# Recognizing a phenylalanine and its surroundings on a DUF4907 protein

A phenylalanine on a β-strand, with aliphatic side chains nearby, marks this site on a DUF4907 domain-containing protein from Chitinophaga. Its partner here is a largely helical minibinder of 79 residues.

Target sequence: MTKRKLIWTVPLTLLLLPAAYRYHRHASPDADMVQLTVVPFETGGGWGYQVMVDHRSFICQDVIPGIAGNRPFRTKTDAQRVGQAVVEKLMAHQRPTITLTELMKMQVAGVQ

Starting binder: QKMSEEDYEMYALAFKIIRKRARRNEGPEFDEEELREILEEVFEKLARRRGRPLSEEEKERLRRFLSTTHFNYLKDILR

Computed backbone of the complex, before any changes:
Amino acid sequence: MTKRKLIWTVPLTLLLLPAAYRYHRHASPDADMVQLTVVPFETGGGWGYQVMVDHRSFICQDVIPGIAGNRPFRTKTDAQRVGQAVVEKLMAHQRPTITLTELMKMQVAGVQ
Amino acid sequence: QKMSEEDYEMYALAFKIIRKRARRNEGPEFDEEELREILEEVFEKLARRRGRPLSEEEKERLRRFLSTTHFNYLKDILR
């Protein structure tokens, strides 16, 4: 009597668990999101930035974009702000490039 | 800030293809033929990874991001 009830419940549970797991995974909006982080770093006597996705490097920019001379950012703050602007453009599905005009509006040092 | 995994996959694949082609191309820009080839390669590989054809909405989003102008600027920032 009791053994027959347990046998039926176990097979049914084994069949439903994979389906419930797939359904829960698809219905969980946080499971389909990744975290972007801007991490400045020292390079060439100045600063660059990385855009990290969780813990993996996604974009690495070691020079000021859009100017001649391949010079790093002069300050950590400048590297961080430009990296954040790149992330904001990616989130808006826009071109993640930074123009000279945009650098000047952000008052990034050394872009005269 | 958080991004959907679908968007991350799209950008990561596009950047990988652009970086690979940028290393082969000594010039400052991609020409129009190569930019078209990059877009088609992204469509093909993304559809393969997702196991289905891309929707027209997905293709349009990729075109907006991966337009000919975007590829040339991305070559400059992804050196």

All structures are predicted, and each outcome comes from comparing computed interfaces, not from measurement.

At the start, the binder's N-terminus pairs backbone to backbone with target V34 and L36. Its first helix sets Y8, Y11 and F15 around the phenylalanine, target F58, while later helices meet the target loop around P96. Each candidate makes replacements in the baseline, the best binder so far.

## The N-terminal strand

The first candidate combines K2→S and H70→L. Binder K2 rests on target M33, and H70 lies against target R95 and hydrogen-bonds to it. The candidate ranks lower than the start. It has no reliable pose, so the loss cannot be traced to either site.

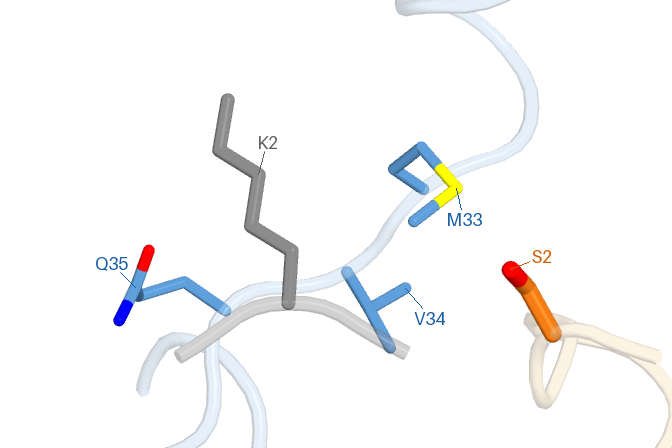
K2→S beside target M33, V34 and Q35, with the old side chain gray, the new one orange and target residues blue. Each close-up shows one of several predicted models, with close polar atoms joined by dashes; some don't hold up in repeat predictions, and the text doesn't count them.

Next come Q1→N and M3→L. Binder Q1 hydrogen-bonds to target Q35, L36 and Q84, while M3 touches L36, L90 and M91. Predicted binding is stronger, and both replacements enter the baseline. In a shifted pose, N1 keeps the hydrogen bonds and also leans on L36, L3 lets go of L90, and binder F65 reaches target R95. The shorter side chains may seat the strand more snugly.

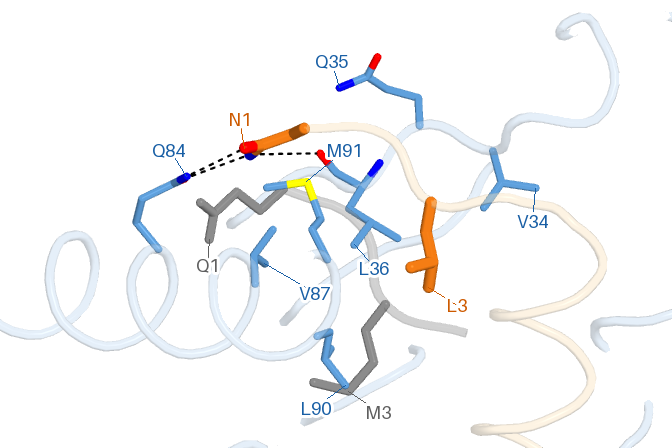
Q1→N and M3→L among target V34, L36, Q84 and M91.

## Where the strand meets the first helix

N1→D charges the binder residue bonded to target Q84, and Y8→L removes a ring lying on target V34, V53 and F58. The pair scores far below the baseline. No dependable pose emerges, and either change could be responsible.

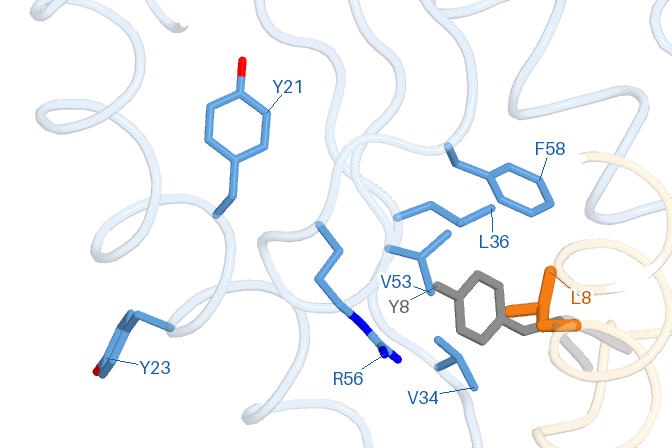
Y8→L near target V34, V53 and F58.

Y8→W, A12→S and F15→I all alter binder residues that touch target F58. This candidate is expected to be a much weaker binder. Its placement is uncertain, but changing two shapes and adding a hydroxyl plausibly spoils the nonpolar fit.

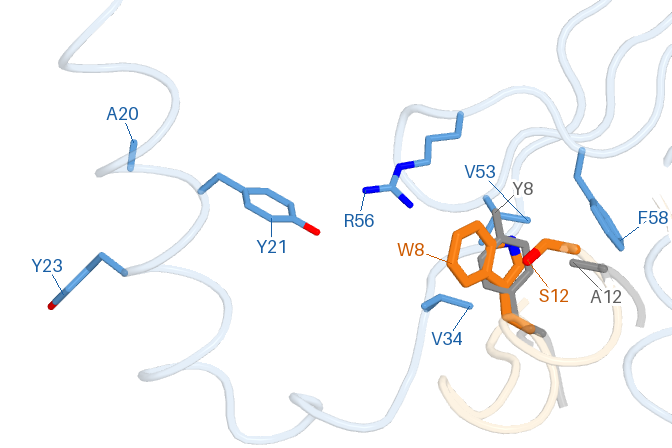
Y8→W and A12→S with target V53, R56 and F58.

L3→Y enlarges the leucine against target L36 and M91, while R19→K changes a residue with no lasting contact. Predicted binding is far weaker, with no settled pose. The tyrosine may be too bulky for the leucine's place.

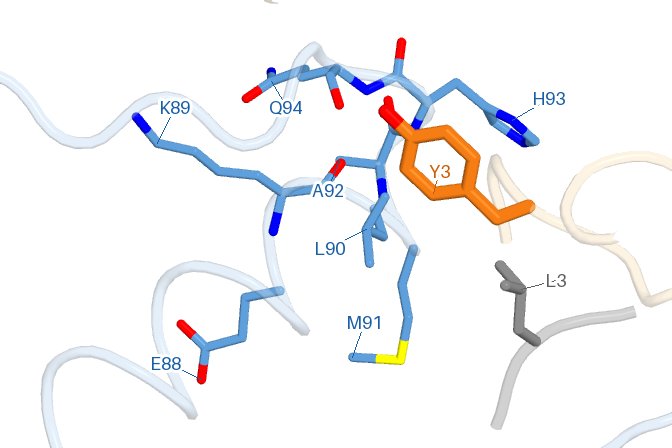
L3→Y, overlaid on the baseline pose, near target L90 and M91.

Y8→W returns over target V34, V53 and F58, now with L78→F at a position lacking a regular partner. The result ranks lower. W8 keeps the tyrosine's neighbors and adds target R56, F78 grazes target C60, and binder S67 bonds to target R95 as F65 leaves it. Wider contact apparently need not mean a better fit.

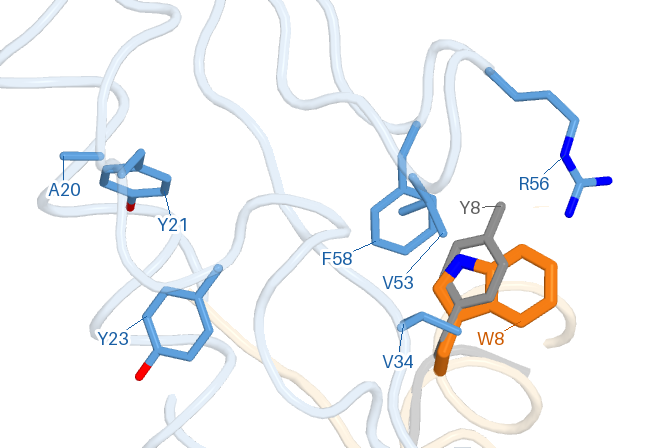
Y8→W beside target V34, V53, R56 and F58.

Another candidate joins Y8→K and A12→S, both facing target F58, to R19→D, which has no stable partner. It ranks far lower and cannot be placed reliably. A likely cost is the lysine's charge on a hydrophobic patch.

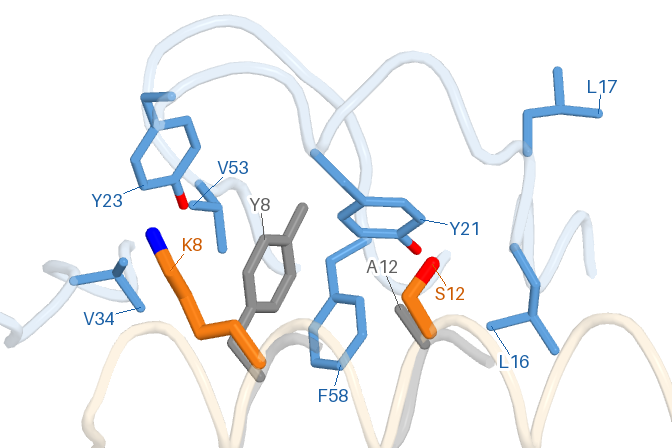
Y8→K and A12→S, overlaid on the baseline pose, near target V34, V53 and F58.

## The two ends of the interface

E26→P alters a binder loop without sustained contact, and I77→V trims a side chain that just brushes target Q61. Predicted binding is essentially unchanged, so the baseline stays. V77 settles against target Q61 and P65, and binder Y73 also meets P65, perhaps offsetting the loss of F65's contact with target R95.

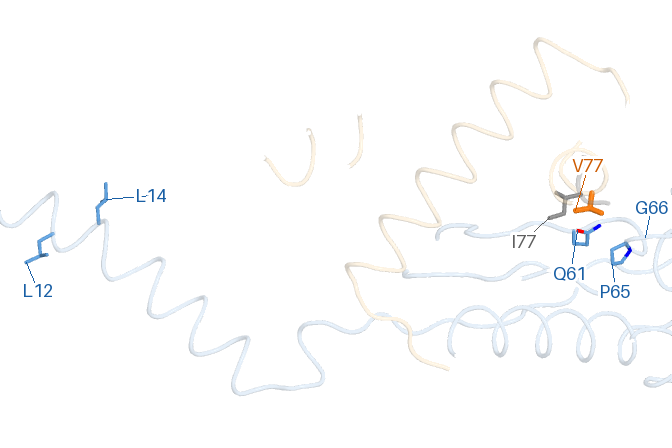
I77→V near target Q61, P65 and G66.

E5→V removes a negative charge beside target D32, and Y8→L again replaces the ring on target V34, V53 and F58. Together they score below the baseline. The pose moves, though both positions keep their partners. Since removing a like charge should help, suspicion falls on the smaller leucine, although valine is also a poor helix former.

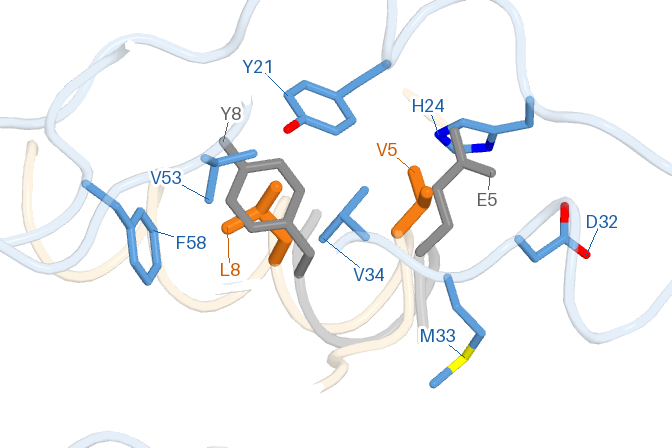
Y8→L and E5→V with target D32, V34, V53 and F58.

## The target's L90 and the loop beyond

Y11→H, R49→D and F65→Y come together. Binder Y11 touches target F58 and L90 and bonds to the L90 backbone, F65 lies on target L90 and Q94 through P96, and R49 has no persistent contact. Predicted binding is weaker. In the altered pose, H11 keeps the packing but loses the bond, while Y65 bonds to that backbone and turns toward target H93. The new bond may not repay the lost interactions.

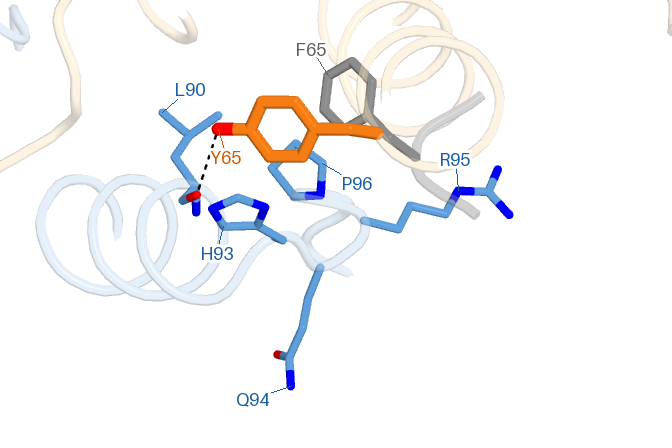
F65→Y beside target L90, H93 and P96.

N72→E and D76→E change residues that only skim the target, the first at T97 and the second at Q61 and P65. The candidate ranks about level and is not kept. As the binder shifts, E76 bonds to Q61, E72 finds no partner and F65 leaves target R95, changes that seem to cancel.

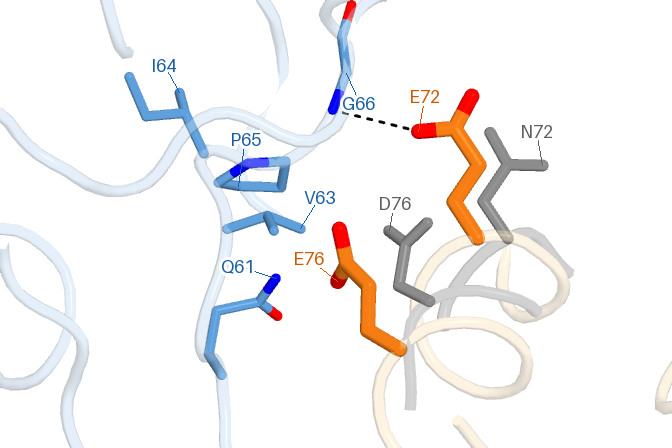
D76→E and N72→E, with the old binder overlaid on the new pose, near target Q61 and P65.

Y11→E replaces the ring on target F58 and L90, alongside R64→H, at a position without steady contact, and Y73→F, over target P96 and T97. A far weaker binder is expected, and no trustworthy pose results. Putting a carboxylate in the nonpolar place of Y11 is the likeliest cause, though it is not tested alone.

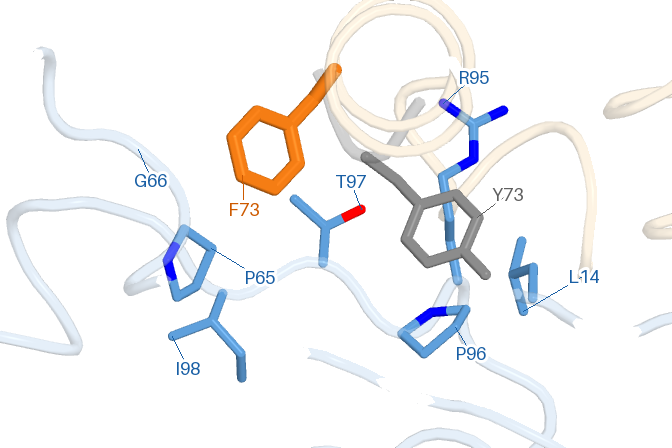
Y73→F, overlaid on the baseline pose, near target R95, P96 and T97.

K16→R changes a residue with no fixed partner, while F65→D removes the ring spanning target L90 and the loop. The candidate scores about the same as the baseline, which stands. The binder repositions and D65 hydrogen-bonds to target H93, suggesting that a polar contact can substitute for packing here.

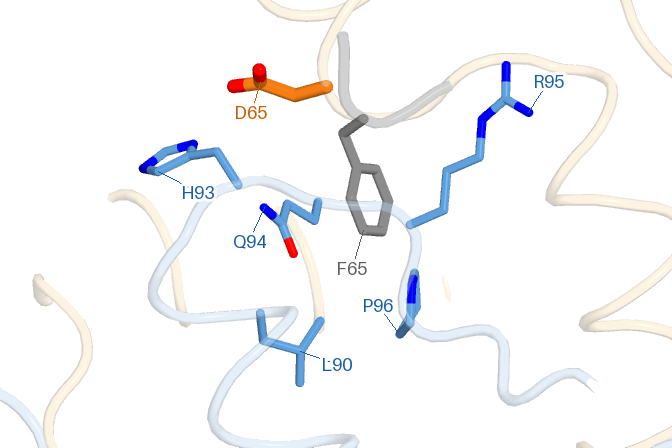
F65→D with target L90, H93 and R95.

F15→W enlarges the ring on target F58 and I59, F65→W enlarges the one on the loop, and K16→V alters the same unengaged lysine. Predicted binding is much weaker. In a shifted pose, W15 exchanges I59 for target P96 and W65 loses target L90. The larger rings may wedge the helices out of position.

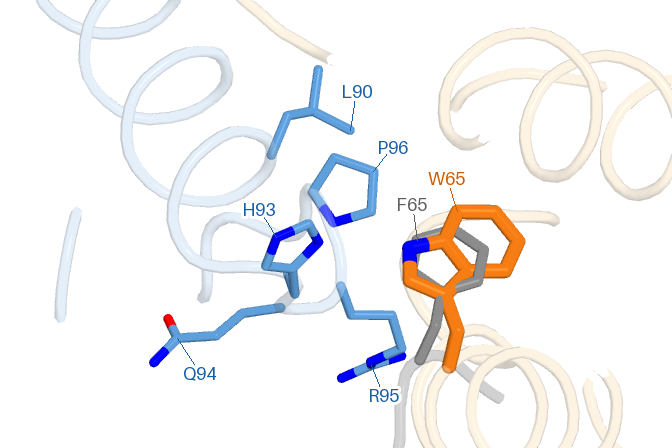
F65→W beside target Q94, R95 and P96.

## The helical face and its polar margins

F15→L puts a smaller side chain on target F58 and I59, and R79→Q changes the binder's last residue, which has no stable contact. This candidate ranks higher and becomes the baseline. The pose adjusts: L15 keeps F58, binder F65 joins it there and leaves target R95, Q79 bonds to target D62, and R64 bonds to the backbone of target H93. Leucine may make room around F58, but the replacements' contributions cannot be separated.

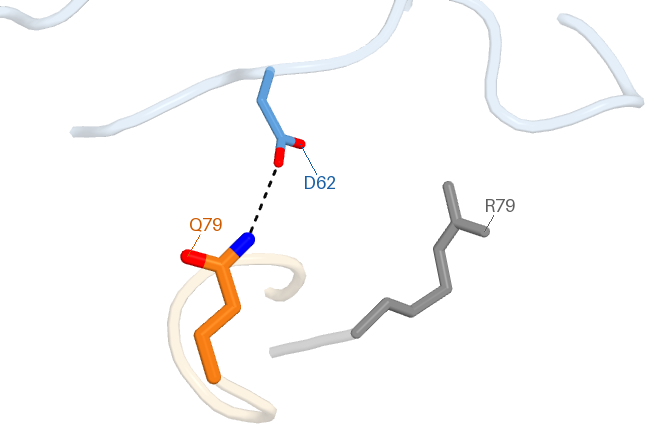
R79→Q, with the old binder overlaid on the new pose, beside target D62.

K2→T shortens the residue on target M33, and F65→R replaces the ring now touching target F58 and L90. The pair scores far below the new baseline. T2 moves to target Q35, R65 rests on target H93, and binder R64 loses its bond there. As with the earlier serine, losing the lysine's reach across M33 may matter.

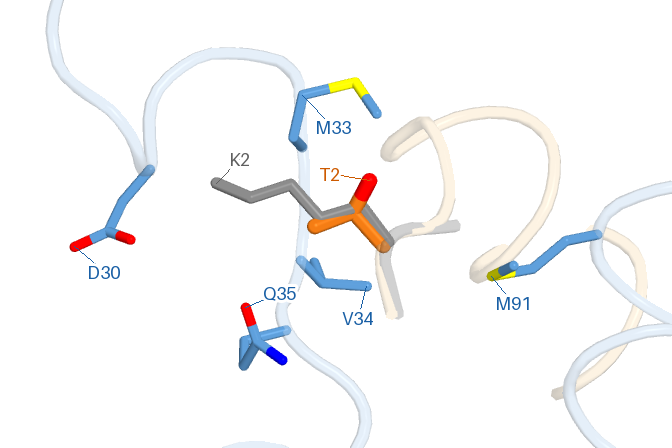
K2→T near target M33, V34 and Q35.

F65→R appears again, with E5→R and F71→P. Binder F65 lies on target F58 and L90, E5 touches target V34 and the like-charged D32, and F71 has no regular contact. Predicted binding is far stronger, and all three are kept. R5 preserves the backbone bond to D32, and R65 bonds to target H93 as R64 lets go. In the new pose, binder L3, Y11 and A12 regain interactions with target M91, the L90 backbone and F58, respectively. Relief of repulsion at D32 is a plausible reason, although no salt bridge appears and the proline may also contribute.

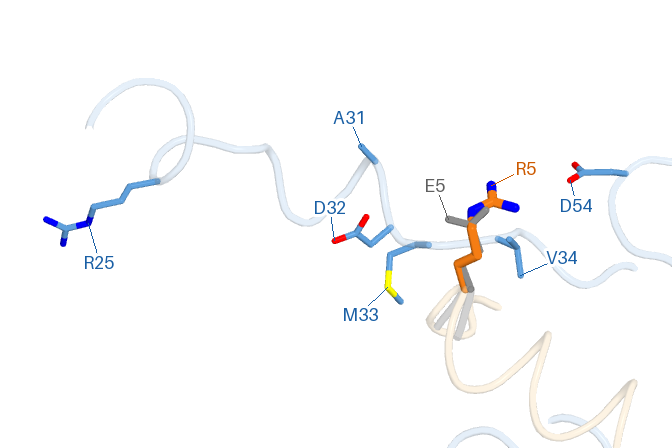
E5→R beside target A31, D32 and V34.

## The whole interface

This last candidate is the best overall and ranks far higher than the start, with a confidently modelled interface. It carries Q1→N, M3→L, E5→R, F15→L, F65→R, F71→P and R79→Q.

Final binder: NKLSREDYEMYALALKIIRKRARRNEGPEFDEEELREILEEVFEKLARRRGRPLSEEEKERLRRRLSTTHPNYLKDILQ

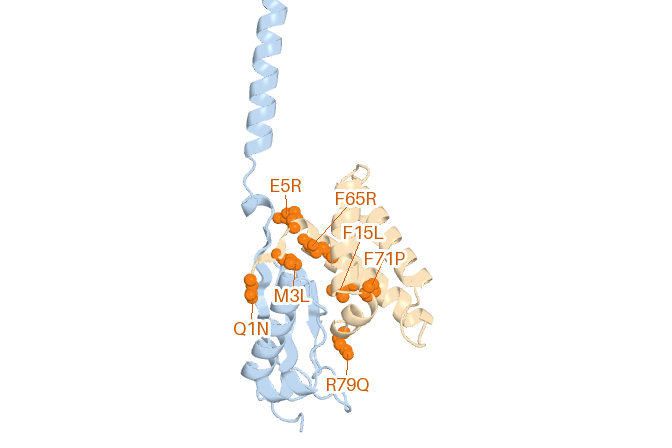
The final complex, with the target pale blue, the binder pale orange and side chains that differ from the start as orange spheres.

The predictions favor a binder strand paired with target V34 and L36, with a neutral amide at position 1, lysine at 2 and leucine at 3. Beside target D32, they favor a design with arginine at 5 over one with glutamate. Around target F58, the preferred set is tyrosine at 8 and 11, alanine at 12 and leucine at 15, with Y11 also bonding to the backbone of target L90. Binder position 65 can be polar when it hydrogen-bonds to target H93, while nonpolar L74 and I77 cover target P96.

Because the replacements come in groups, these preferences are inferred. The predictions argue against an acid at binder position 1, short polar residues at 2, tyrosine at 3, paired tryptophans at 15 and 65, and giving up either tyrosine of the first helix, especially for a charged residue.